The target was the bacterial 16S rRNA (guanine(966)-N(2))-methyltransferase RsmD.

Target sequence: MRIISGLAGGISLSVPKGEVRPTTDRVREALFSILHPLIKHADVLDLFTGSGAFGLEALSRGARTARMVDASRSSCITVKANLSKTGLEGGTVIQGDAVQFVKRELTAGRKYDVVFADPPYCKGPLDRDFVVELVEAGAAGLLKDEGVFIAEVQEGWGTGSEGSADFDGLRLVDTRRYGKNMLLFYRLPEK

Starting minibinder: MSVASRRERRRERRRRALTTVLWEVLAQLKRNPGLSDAEHRAMLRPRFIEEEVDIILRAYYRF

Computed backbone of the complex, before any changes:
């Protein structure tokens, strides 16, 4: 795993100890090609940061800030090490639950150009559906007027009788599919 | 202010303008999925410079 482009392009990233879902450089490259017009000078929130790959790539490509959140201490240690290794500025590492962090950010009045969520997949009825929880906690309120909320989900998410990709207060503007996964792009509704 | 600084500010202003309309332009392209690359470029050229056309089409074709 490595940073692909920008100030820290080519720098290898350490991966947190334990089980880590393989994240391909190819998927991240494609995502940042889509985000290319939005990233320079952007305020970025990376809500399940893992190794920091998304947030660090954004900083490398000229984002102003990236707040990189993970509940795992091991992930946060890894992201701090990766941030130091890259020499990138504007990164902040926060250990915490993503849903509680959204609530704190709303209280603080902070807003972002890009909010990214790549949570653990909801595989069974007892698993949390973090995308639903984030939206219900008010993630739309974290978007600047031109901001985008991006969620990675499994193919078929939101098509069952209990789920939907439609949320009040957010407009689905794009969907991209790859393998058994999708990226969903949401914006604030038109005024 | 230097020539280089003025050029960078113009590029920044154009980038922000593109950011404002990106998702609407991608939706417009998706409504016409059978068009060739040349036809997509022709749709975009009245509004965007070639650098921006390239950026938009790269975003459109990903995944």

Every structure and binding outcome described here was predicted by computation, and none was measured in an assay.

## Mutant 1: R62→H

The binder's R62, in its terminal loop, lay against target A30, S33 and I34, and its backbone hydrogen-bonded to target R176. With R62→H, predicted affinity fell, so the starting design remained the current lead. The mutant could not be placed reliably, leaving a poorly fitting histidine ring as only a guess.

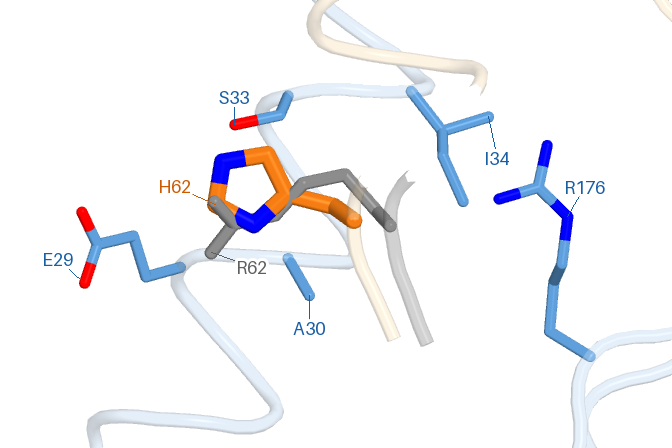
R62→H, with the old side chain gray, the new one orange, and target E29, A30, S33, I34 and R176 blue. Dashes in these pictures mark polar contacts in a single prediction; the text counts only contacts that most of the models share.

## Mutant 2: L57→Y

L57, in binder helix 3, had no steady target contact. In predicted binding, L57→Y made the binder far inferior to the current lead. No dependable pose emerged, and contacts did not explain the loss; the larger ring may have disturbed the binder's own packing.

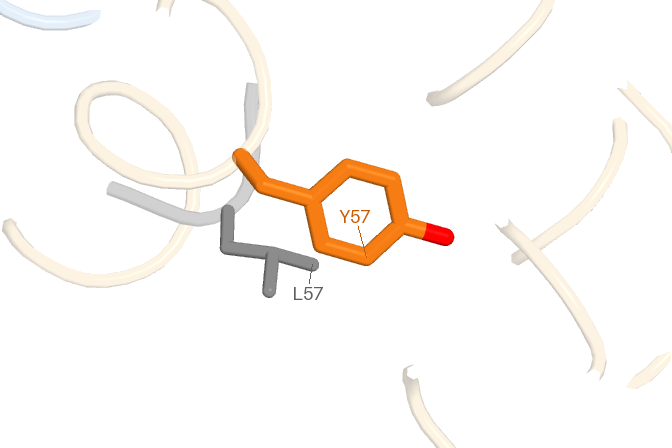
L57→Y, with no target residue close enough to draw.

## Mutant 3: R62→A

This substitution shortened the binder arginine lying against target A30, S33 and I34. With R62→A, the modelled complex seemed more tightly bound, and the mutant became the current lead. Alanine still touched target A30 and I34 and kept the backbone bond to R176, suggesting that a methyl group sufficed, without a long, flexible chain to immobilize.

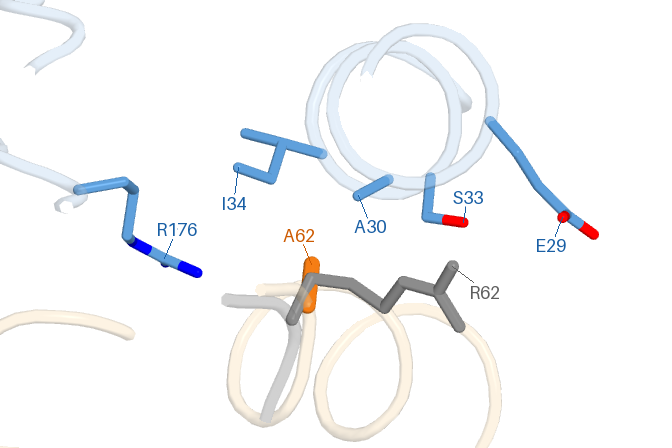
R62→A beside target A30, S33, I34 and R176.

## Mutant 4: T19→A

T19, in binder helix 1, hydrogen-bonded to the backbone of target P37 and touched L38. With T19→A, predicted affinity rose, and the substitution was carried forward. Alanine rested on target P37, while binder E8 gained a salt bridge to target K40. The smaller side chain may have let the helix settle more favorably, outweighing the lost hydrogen bond.

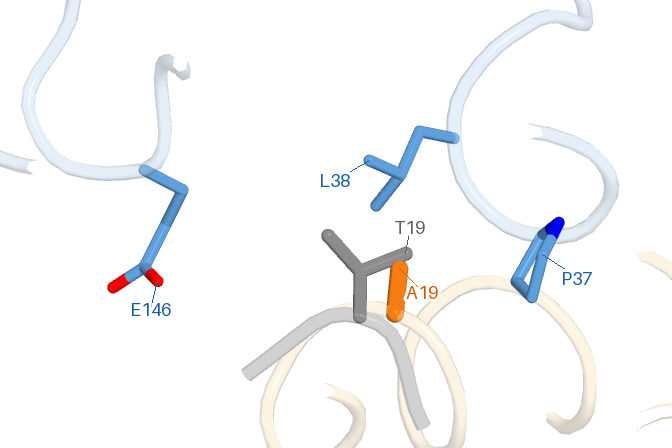
T19→A near target P37, L38 and E146.

## Mutant 5: W23→Y and I55→N

Binder W23, in helix 1, nestled among target I34, L38, V148, V173, D174, F185 and R187; binder I55, in helix 3, touched target H36 and P37. W23→Y with I55→N made the binder far inferior to the current lead in computed binding. Tyrosine lost target I34, L38 and V148, while asparagine hydrogen-bonded to H36 but left P37. Reduced hydrophobic burial was a plausible cause, though this pair could not apportion the blame.

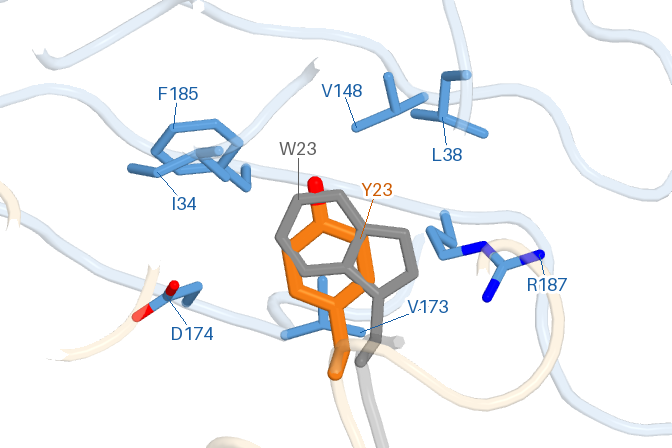
W23→Y among target I34, L38, V148, V173 and F185.

## Mutant 6: L18→F

L18, in binder helix 1, leaned on target P37. With L18→F, the modelled complex seemed more loosely bound, so leucine stayed. Phenylalanine reached the same proline, but the salt bridge between binder E8 and target K40 disappeared. The ring perhaps nudged the helix without finding any new partner.

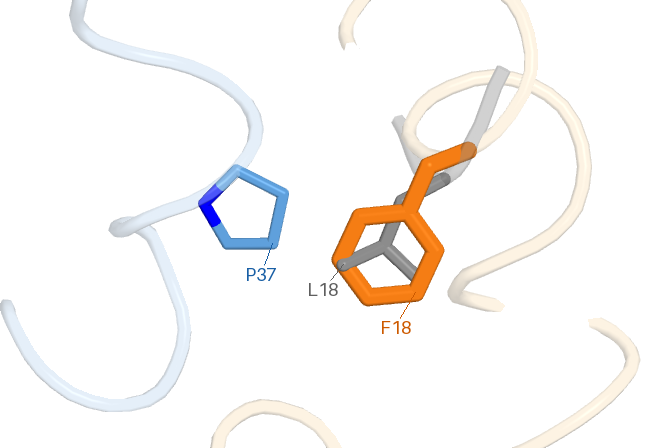
L18→F beside target P37.

## Mutant 7: T20→R and K30→N

In binder helix 1, T20 grazed target E146. Binder K30 formed a salt bridge with target D174 and a hydrogen bond to the T175 backbone, but sat near the similarly charged R176. With T20→R and K30→N, predicted affinity rose, and both joined the current lead.

Arginine lay against target E146, while asparagine only brushed D174. The added contact, relief of charge repulsion, or both could have helped; neither substitution was tried alone.

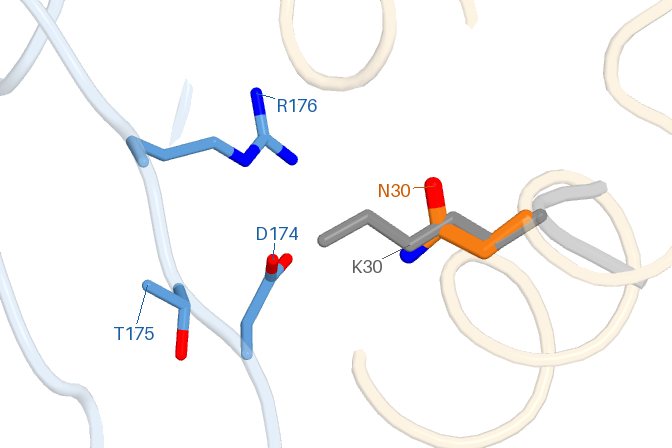
K30→N near target D174, T175 and R176.

## Mutant 8: A59→L

A59, in binder helix 3, sat against target I34, its backbone hydrogen-bonded to target R176. In predicted binding, A59→L left the binder far inferior to the current lead. Its placement was uncertain, but leucine was plausibly too large for a spot where the helix approached the target closely.

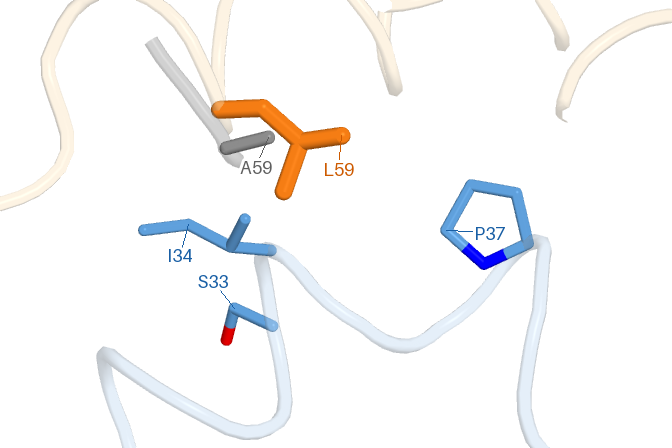
A59→L near target S33, I34 and P37.

## Mutant 9: A59→E

Here the same binder alanine, facing target I34, became acidic. With A59→E, the modelled complex seemed much more loosely bound, and alanine was retained. Again no reliable pose emerged. Crowding could explain both results, with glutamate perhaps also paying to bury a charge against a nonpolar surface.

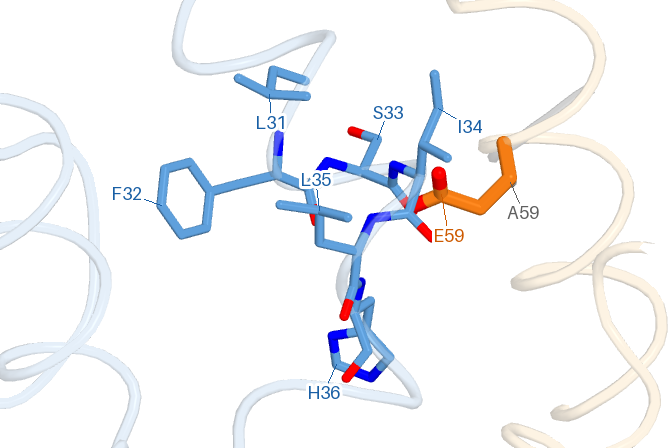
A59→E, overlaid on the earlier design's pose, near target S33, I34 and H36.

## Mutant 10: A59→Q and F63→L

Binder A59 touched target I34, while the binder's terminal F63 lay among target V27, A30, L31, I34, R176, Y178 and L183. With A59→Q and F63→L, predicted affinity fell sharply, and neither was kept. The new contacts could not be assigned with confidence. Enlarging position 59 might alone have explained the loss, so the cost of F63→L remained unknown.

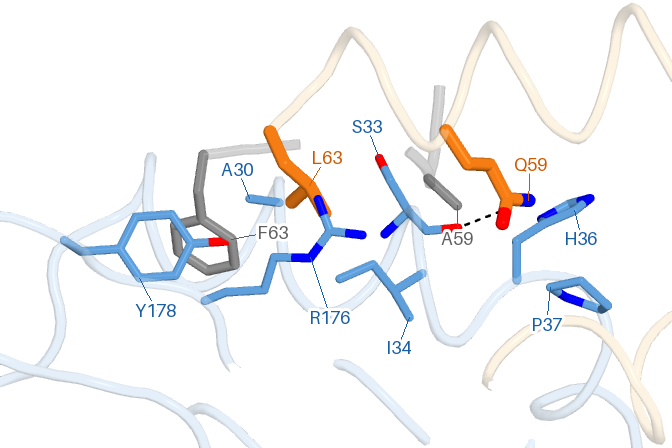
A59→Q and F63→L near target A30, I34, P37, R176 and Y178.

## Mutant 11: W23→Y

Binder W23, spanning target helix residues I34 and L38 and the neighboring strands, was now changed alone. W23→Y made the binder far inferior to the current lead in predicted binding. Tyrosine kept target I34, V173, D174, F185 and R187 but missed L38 and V148. Its smaller, more polar ring probably filled this largely hydrophobic site poorly, which could also account for mutant 5.

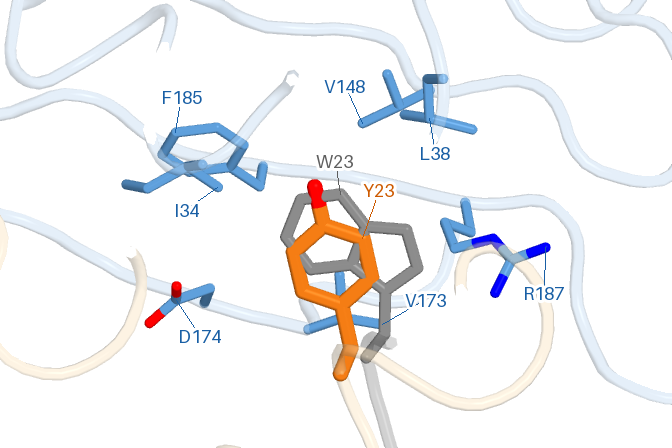
W23→Y among target I34, L38, V148, F185 and R187.

## Mutant 12: I55→Q and A59→T

In binder helix 3, I55 covered target H36 and P37, and A59 met target I34. With I55→Q and A59→T, the modelled complex seemed far more loosely bound, and both were dropped. Each new residue hydrogen-bonded to the backbone of target S33, but glutamine missed P37, and binder L22 and W23 lost target L38. The new bonds apparently could not repay the lost packing, though neither substitution was isolated.

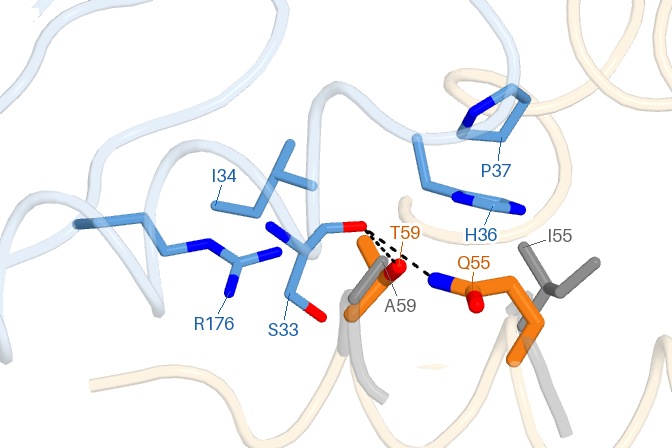
I55→Q and A59→T near target S33, I34, H36 and P37.

## Mutant 13: E12→N

E12, in binder helix 1, only skimmed target K40 and H41. With E12→N, predicted affinity stayed about where it was, and the current lead was unchanged. Asparagine made glancing contact with target H41, suggesting a peripheral position. Binder R15 lost its hydrogen bond to the target P37 backbone, and binder L22 left target L38, without evident cost.

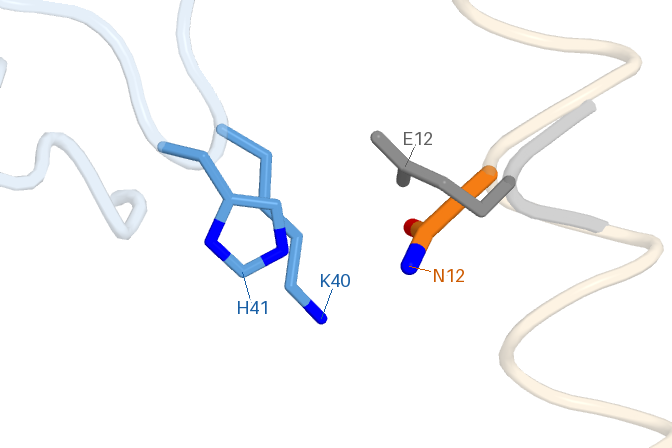
E12→N beside target K40 and H41.

## Mutant 14: L22→Y and W23→F

Binder L22 rested on target P37 and L38, while binder W23 spanned the site between target helix and strands. In predicted binding, L22→Y with W23→F made the binder inferior to the current lead. Tyrosine touched target I34 and P37 and hydrogen-bonded to the I34 backbone; phenylalanine kept all of tryptophan's partners except I34. A nonpolar ring may have suited position 23 better than tyrosine had, but the paired substitution left that unsettled.

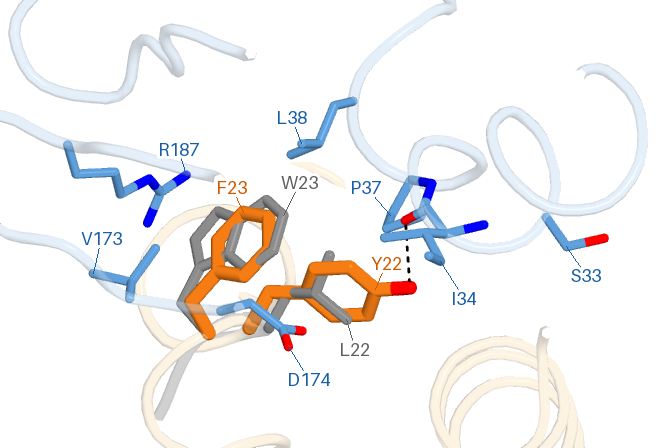
L22→Y and W23→F near target I34, P37, L38, V173 and R187.

## Mutant 15: A59→I and F63→I

Binder A59 met target I34, and binder F63 occupied the adjoining hydrophobic pocket. With A59→I and F63→I, the modelled complex seemed much more loosely bound, and neither was kept. Binder I59 touched target I34 and P37, but binder I63 no longer reached target V27, L31, I34 or L183. Crowding at one position and an underfilled pocket at the other could both have contributed.

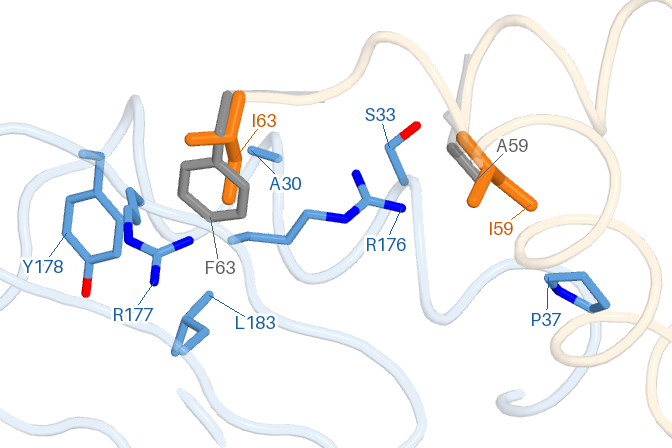
A59→I and F63→I near target A30, P37, R176, Y178 and L183.

## The overall best design

Mutant 7 ranked highest, carrying T19→A, T20→R, K30→N and R62→A. It was predicted to bind far better than the start, with a confidently modelled interface.

Final sequence: MSVASRRERRRERRRRALARVLWEVLAQLNRNPGLSDAEHRAMLRPRFIEEEVDIILRAYYAF

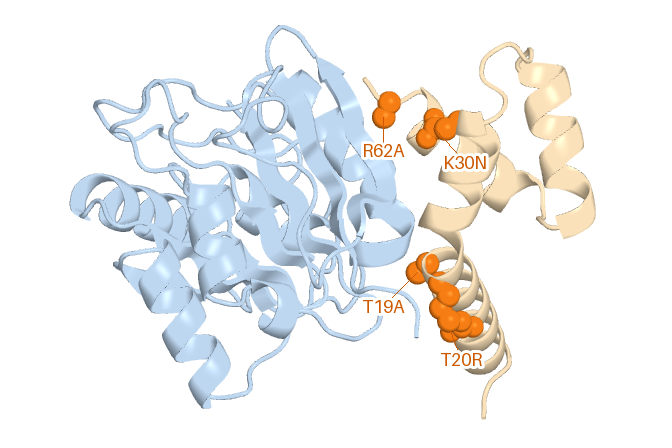
The final complex, with the target pale blue, the binder pale orange, and side chains differing from the start as orange spheres.

## What RsmD wanted from a binder

The predictions favored two aromatic anchors on the binder: tryptophan at 23, reaching target L38 and V148, and phenylalanine at 63, reaching target V27, L31 and L183. Around target P37, they favored aliphatic binder residues L18, L22 and I55. The evidence for positions 22, 55 and 63 came only from paired substitutions.

Alanine was favored at binder positions 19, 59 and 62, with the backbone at 59, 60 and 62 hydrogen-bonding to target R176. Binder R20 and N30 were favored as a pair.

The predictions argued against enlarging binder position 59, shrinking either anchor, placing phenylalanine at 18 or tyrosine at 57, and trading hydrophobic packing for extra hydrogen bonds.